# Swapping side chains on a minibinder for a phage tail assembly protein

The target, a phage tail assembly protein from Pseudomonadota (possibly one domain of it): MNQTHSQQIIAGHITVQLRQATTFNGVLRDSLTLRAPLVRDIRNAQRLTSDETEREMQLFASLAEVSVAELEGMAWRDYRRLQEAYFRLAADDDTGAGPTAPIAATAG

The starting minibinder, 81 residues long: QILPFYFNIFFFSAYLLRSIKRLHRESGLSLEEAKRILRRARRELAKGMPPDQQRMLRWYIRILMEILEEYFGAEEEAEAD

This is the structural model for those sequences.
Amino acid sequence: MNQTHSQQIIAGHITVQLRQATTFNGVLRDSLTLRAPLVRDIRNAQRLTSDETEREMQLFASLAEVSVAELEGMAWRDYRRLQEAYFRLAADDDTGAGPTAPIAATAG
Amino acid sequence: QILPFYFNIFFFSAYLLRSIKRLHRESGLSLEEAKRILRRARRELAKGMPPDQQRMLRWYIRILMEILEEYFGAEEEAEAD
């Protein structure tokens, strides 16, 4: 369990505290919860666009059940915390979350 | 084939982090060795990438290094009693 800048996985989710409250689904929130990605989530994001930045936002929108437009309204440092949360969820061995299967290992 | 059109740096970064943590547990990979692996991966994957993809790759590798530093640092603190 990491302490500094760490985000804890609880029941396959990470709740990201937002330094700048942002409206999601019509509600002003100071936190946002990501679930661990499933293979389906990754495949769906890859099909939606070839642009890597848009693909990332589509994935986060699905994992947090919000819209891309709402993510675009976040403060950058809060968005960076979503990126960190995703990497922690995707790299965790114990969650039973959707695999970070070697999609990149088949690159080529 | 330089970089397939569907290669996903974001998802590969998660796989790389998982693999490094596994190597540490199974083979005693050090933090410095892990950083060398990340720097090498950044260098090799950047070949043939457009500039915007290279910037994204550098950003993701920086995040992975921060996560690994926390991971290795936490283990050192847990052993220091």

The site is largely helical. The target's Ile42, Leu59, Phe60, Tyr86 and Phe87 offer a hydrophobic surface, accompanied by charged residues including Glu52, Glu56, Arg80, Arg88 and Asp93. The binder meets it mainly with helices 1 and 3.

All structures and effects here are computed rather than measured, with each outcome reflecting how a predicted interface is rated. Each variant is compared with the reference, meaning the best design so far.

## 1. A14I

What does A14I, a swap to a branched side chain in helix 1, do?

Result: The variant is predicted to bind more weakly. The binder's Ala14 only grazes target Tyr86, Phe87, Ala90 and Ala91, and with isoleucine no reliable complex emerges. There may be too little room for the extra bulk.

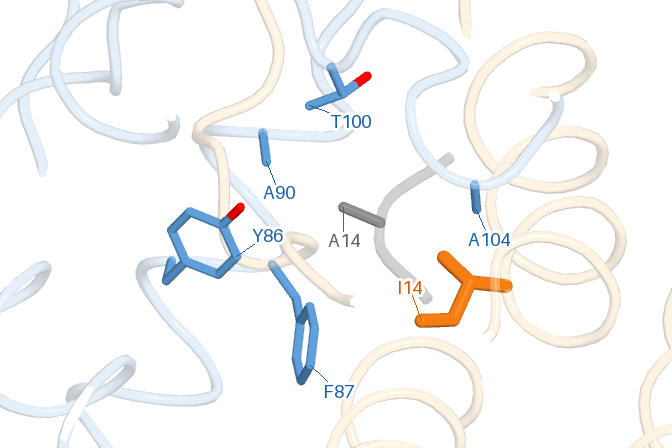
A14I overlaid on the reference pose near target Tyr86, Phe87 and Ala90, with the old side chain gray, the new one orange and target residues blue. Dashes in these pictures mark polar contacts in a single prediction; the text follows the consensus of the predictions, so the two can differ.

## 2. Y71L

Does Y71L, trading a ring for an aliphatic chain in helix 3, make a difference?

Result: Predicted binding is essentially unchanged. Neither residue holds a steady contact with the target, which probably explains the indifference. The reference keeps Tyr71.

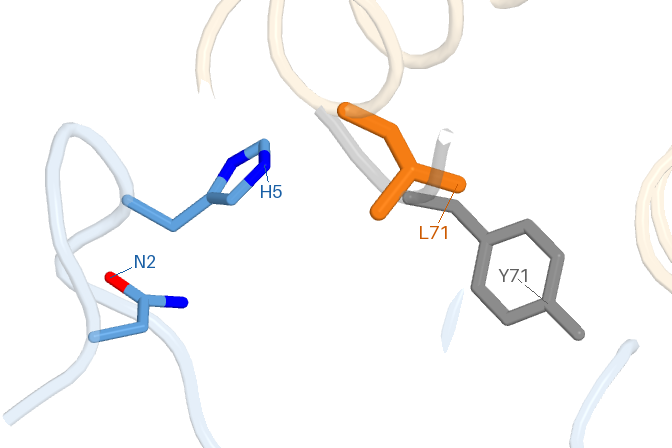
Y71L, shown with target Asn2 and His5.

## 3. F11S

How does the binder fare with F11S in helix 1?

Result: This swap is expected to hurt. The binder's Phe11 rests against target Ile42, Gln46, Leu59 and Tyr86, whereas the serine variant cannot be placed with confidence. A small polar group presumably leaves this mostly greasy patch uncovered.

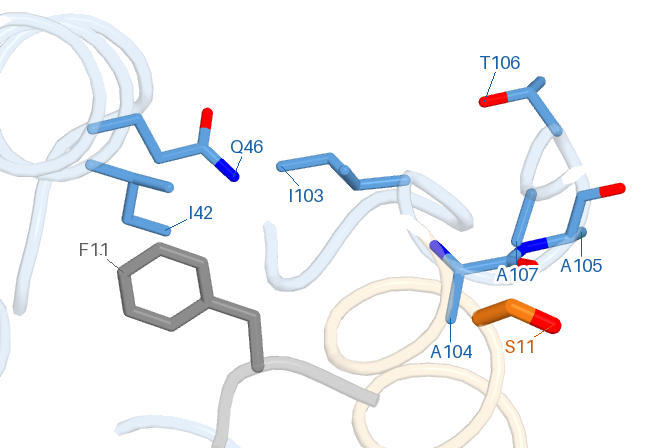
F11S overlaid on the reference pose, with target residues including Ile42, Gln46 and Ile103.

## 4. F12R

What follows when F12R puts a charge on the next position?

Result: Weaker binding is predicted, and the binder's placement becomes uncertain. Its Phe12 has no lasting contact with the target, so the contacts do not explain the loss.

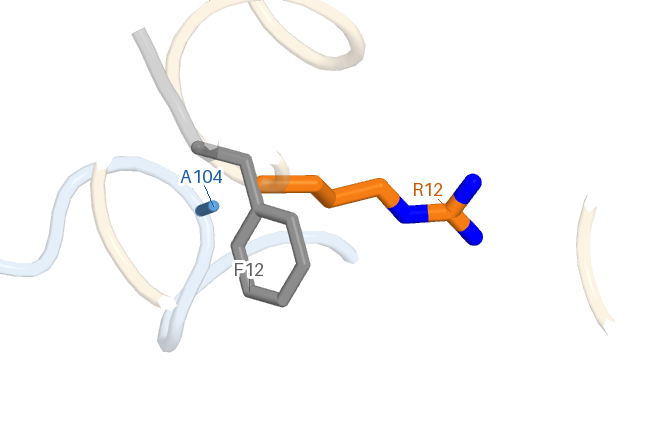
F12R overlaid on the reference pose, with target Ala104.

## 5. I9R

Does I9R suit the loop leading into helix 1?

Result: The variant is expected to bind more weakly. The binder's Ile9 leans on target Glu52. Arginine could in principle pair with that acid, yet no dependable arrangement appears. Compact packing may matter more here than an opposite charge.

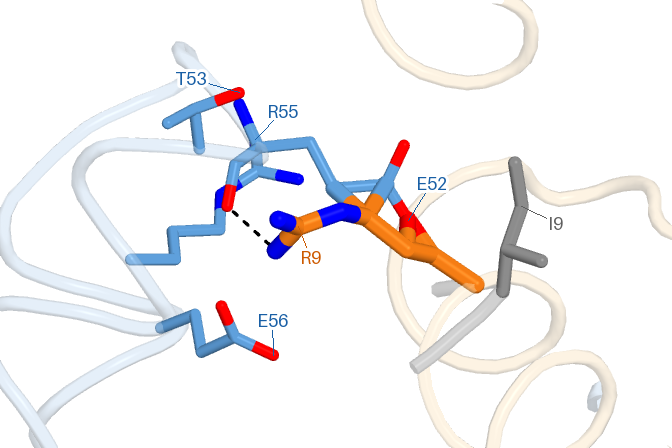
I9R beside target Glu52, Thr53, Arg55 and Glu56.

## 6. A14Y

How does helix 1 take an aromatic ring through A14Y?

Result: The swap is predicted to hurt. Alanine's light touch on the target around Tyr86 and Phe87 gives way to an unsettled complex. As with isoleucine, crowding is a plausible cause.

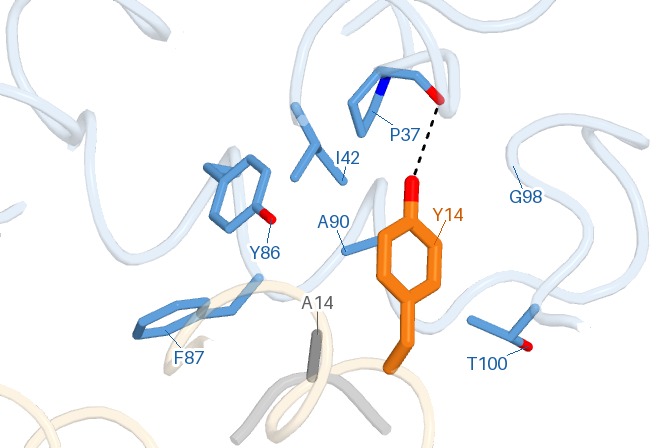
A14Y among target residues including Ile42, Tyr86, Phe87 and Ala90.

## 7. Q1I

What is the effect of Q1I, at the binder's N-terminus?

Result: Predicted binding weakens. The binder's Gln1 has no regular partner on the target, and the isoleucine variant lacks a trustworthy pose. The contacts offer no reason why.

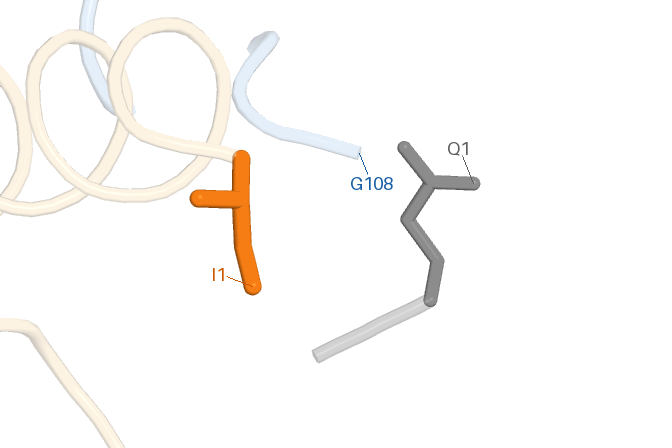
Q1I overlaid on the reference pose, with target Gly108.

## 8. F10R

What happens when F10R replaces a ring in helix 1 with a positive charge?

Result: This variant is predicted to bind more weakly. The binder's Phe10 nestles among target Glu56, Leu59, Phe60, Tyr86 and Phe87, while arginine yields no convincing docking. Burying a charge among hydrophobic residues probably costs more than Glu56 could repay.

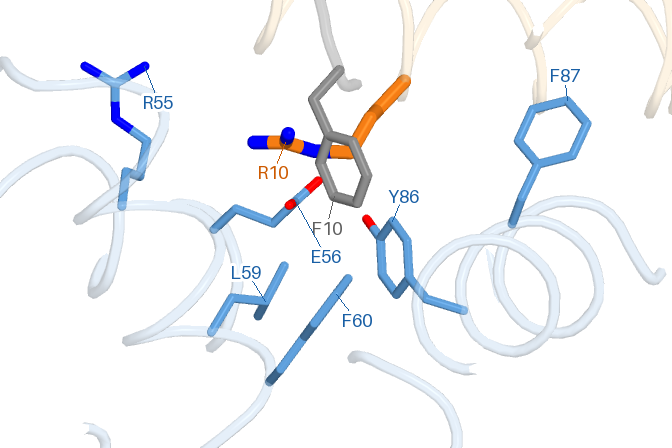
F10R with target Arg55, Glu56, Leu59, Phe60, Tyr86 and Phe87.

## 9. F10L

What happens when F10L puts an aliphatic chain in the same place?

Result: The variant is predicted to bind far more tightly and becomes the reference. The binder's Leu10 keeps the packing against target Glu56, Tyr86 and Phe87 but gives up Leu59 and Phe60, so the gain does not come from touching more residues here. Leucine may fit more comfortably than the rigid ring while preserving the hydrophobic character that arginine lacks.

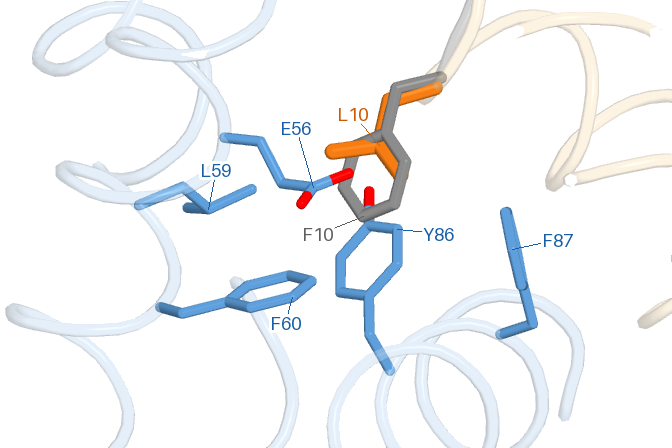
F10L with target Glu56, Leu59, Phe60, Tyr86 and Phe87.

## 10. M56R

With the binder's Leu10 in place, what does M56R do in helix 3?

Result: The swap is expected to help, and it is carried forward. The binder's Met56 lies against target Glu52. Arginine keeps that contact and also packs against target Thr53, forming a hydrogen bond to it. Elsewhere, binder Phe11 regains contact with target Gln46. A long, positively charged hydrogen-bond donor seems well matched to this acidic, polar stretch.

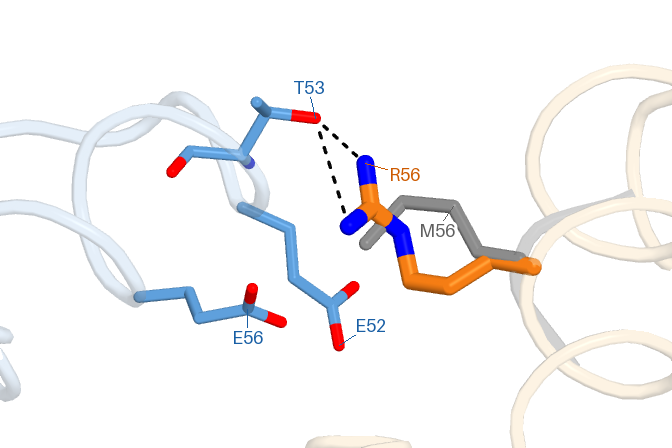
M56R beside target Glu52, Thr53 and Glu56.

## 11. S13W

How does S13W, a large increase in size in helix 1, compare with the reference?

Result: It is predicted to bind more weakly. Tryptophan touches target Phe87 as serine does, but binder Ala14 and Leu17 lose their hold on that ring. Ala14 meets target Ala90 instead, and binder Phe11 exchanges target Gln46 for Pro99. The bulky indole appears to disturb its neighbours' packing.

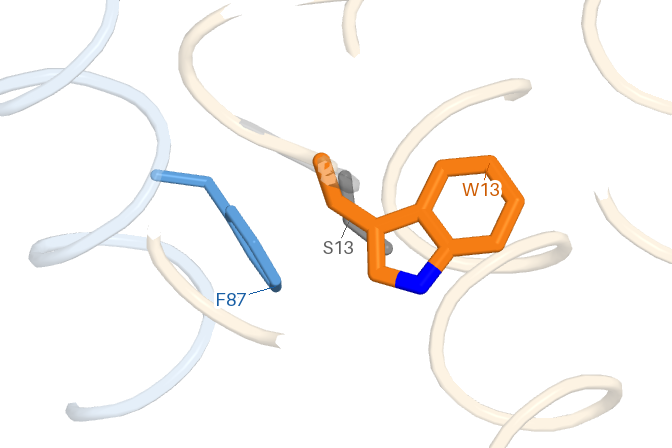
S13W with target Phe87.

## 12. Q53R

What comes of adding a positive charge to helix 3 with Q53R?

Result: Much weaker binding is predicted. The binder's Gln53 makes no consistent contact with the target, yet arginine leaves the complex poorly defined. The contacts do not account for this drop.

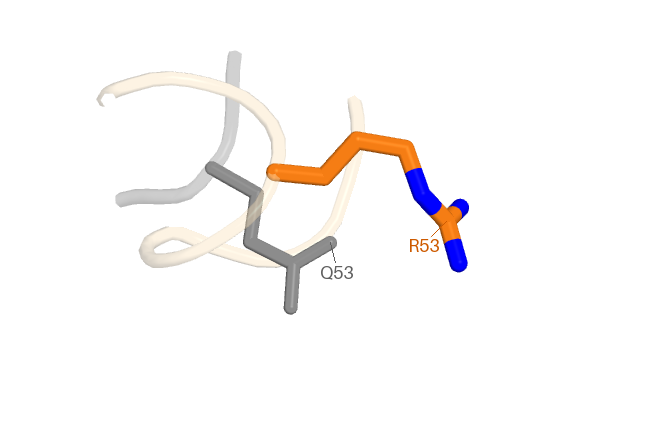
Q53R overlaid on the reference pose, with no target residue near enough to draw.

## 13. Y60K

Does Y60K suit helix 3?

Result: This swap is expected to hurt badly. The binder's Tyr60 hydrogen-bonds to target Glu56 and packs against Phe87, and with lysine no credible pose is found. Lysine might complement the acid, but its flexible chain is probably a poor substitute for a ring that holds a polar group in position.

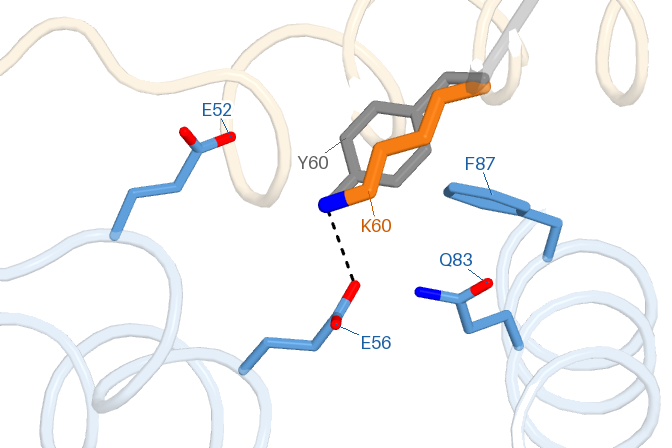
Y60K with target Glu52, Glu56, Gln83 and Phe87.

## 14. A14G

What if A14G removes a methyl group from helix 1?

Result: The variant is predicted to bind far more weakly. In the current reference, binder Ala14 sits against target Phe87, whereas the glycine variant has no secure placement. Glycine removes that packing and may also loosen the helix. Together with the earlier isoleucine and tyrosine variants, this suggests a space about the size of a methyl group.

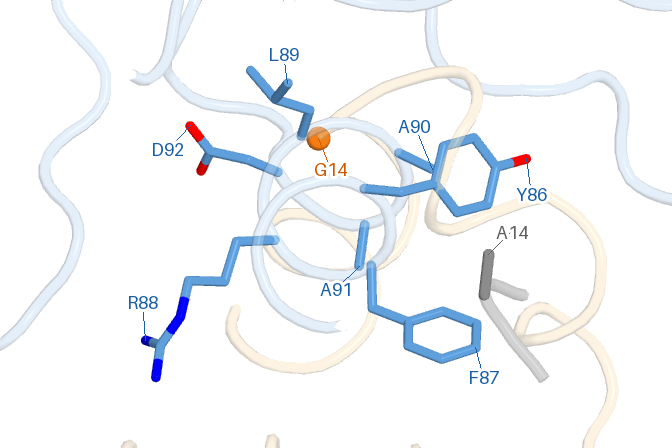
A14G overlaid on the reference pose, with target residues Tyr86 through Asp92.

## 15. W59F

How does the smaller ring of W59F perform in helix 3?

Result: The swap is expected to hurt. Phenylalanine preserves tryptophan's packing against target Trp76 and Arg80 but has no ring NH, and the hydrogen bond to target Gln83 disappears. Binder Arg56 gains a salt bridge to target Glu52, apparently too little to offset the lost bond or the smaller surface.

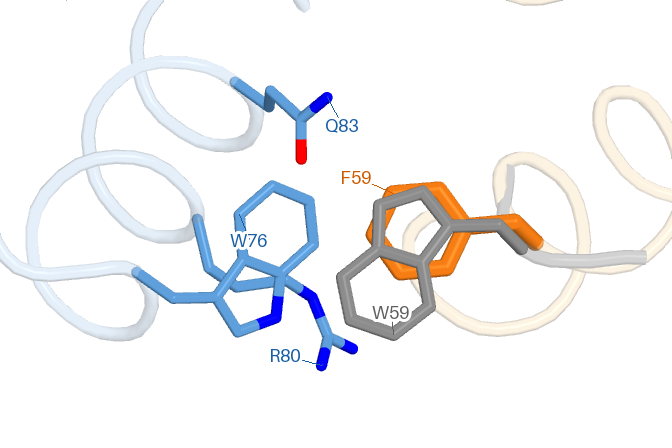
W59F beside target Trp76, Arg80 and Gln83.

## 16. Y60F

What does Y60F, which deletes a hydroxyl from helix 3, do?

Result: Predicted binding falls sharply. Phenylalanine could still cover target Phe87 but cannot reproduce tyrosine's hydrogen bond to target Glu56, and the complex becomes uncertain. Since lysine also fares poorly, the position seems to need ring and hydroxyl together.

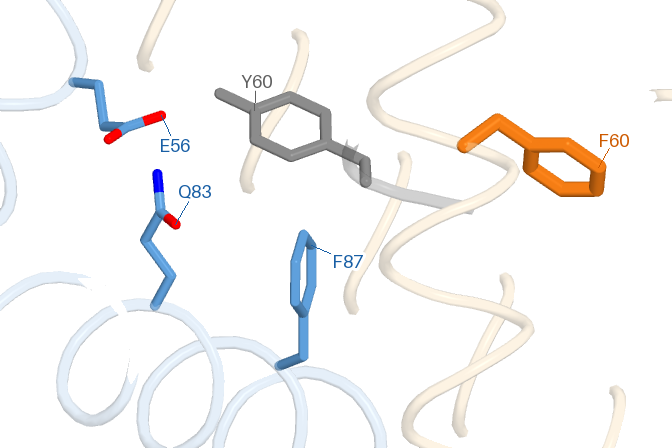
Y60F overlaid on the reference pose, with target Glu56, Gln83 and Phe87.

## 17. N8S

What is the effect of N8S, in the loop before helix 1?

Result: The variant is predicted to bind more tightly and becomes the reference. The binder's Asn8 brushes target Gln46, Glu52 and Arg55, while serine only skims Glu52 and Arg55. Such faint contacts explain little, though a smaller side chain may let the loop settle more easily.

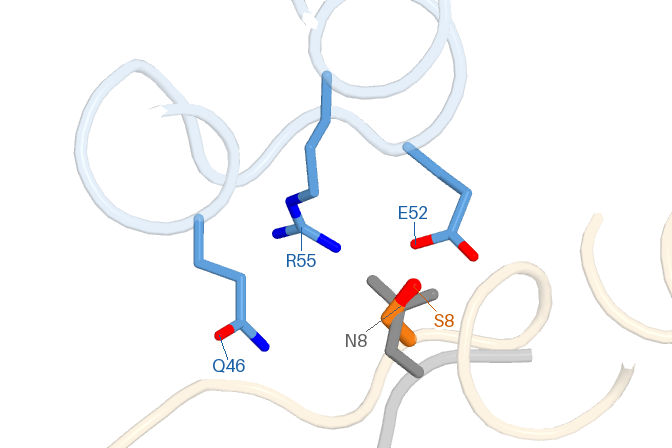
N8S near target Gln46, Glu52 and Arg55.

## The resulting design

The best design combines F10L, M56R and N8S and is predicted to bind far more tightly than the start.

Its sequence: QILPFYFSILFFSAYLLRSIKRLHRESGLSLEEAKRILRRARRELAKGMPPDQQRRLRWYIRILMEILEEYFGAEEEAEAD

In its confidently modelled interface, backbone hydrogen bonds join binder Tyr6 to target Gln46, and binder Ile9 and Leu10 to target Glu52. The binder's Arg56 also forms a salt bridge with the target's Glu56.

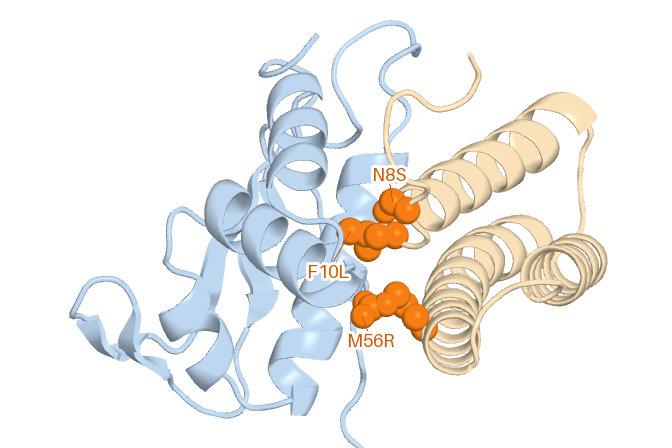
The final complex, with the target pale blue, the binder pale orange and side chains that differ from the start as orange spheres.

## What this target wants from a binder

The predictions favor well-fitted packing around target Phe87, which binder residues 10, 13, 14, 17, 60, 63 and 64 all touch. Among the residues tried, they prefer leucine at 10, serine at 13 and alanine at 14, with phenylalanine at 11 covering target Ile42 and Leu59. The preceding binder loop does best with serine at 8 and isoleucine at 9.

On helix 3, they favor side chains that both pack and hydrogen-bond: Arg56 to target Thr53, Trp59 to target Gln83 and Tyr60 to target Glu56. Salt bridges from binder Arg25 to target Asp93 and from binder Glu70 to target Arg88 are also modelled, though no swap tests them.

The predictions disfavor arginine at binder positions 9 and 10, serine at 11, added bulk at 13 or 14, glycine at 14, and replacing the hydrogen-bonding rings at 59 or 60. They also call for care at positions without steady contacts, since the swaps at 1, 12 and 53 are all expected to hurt.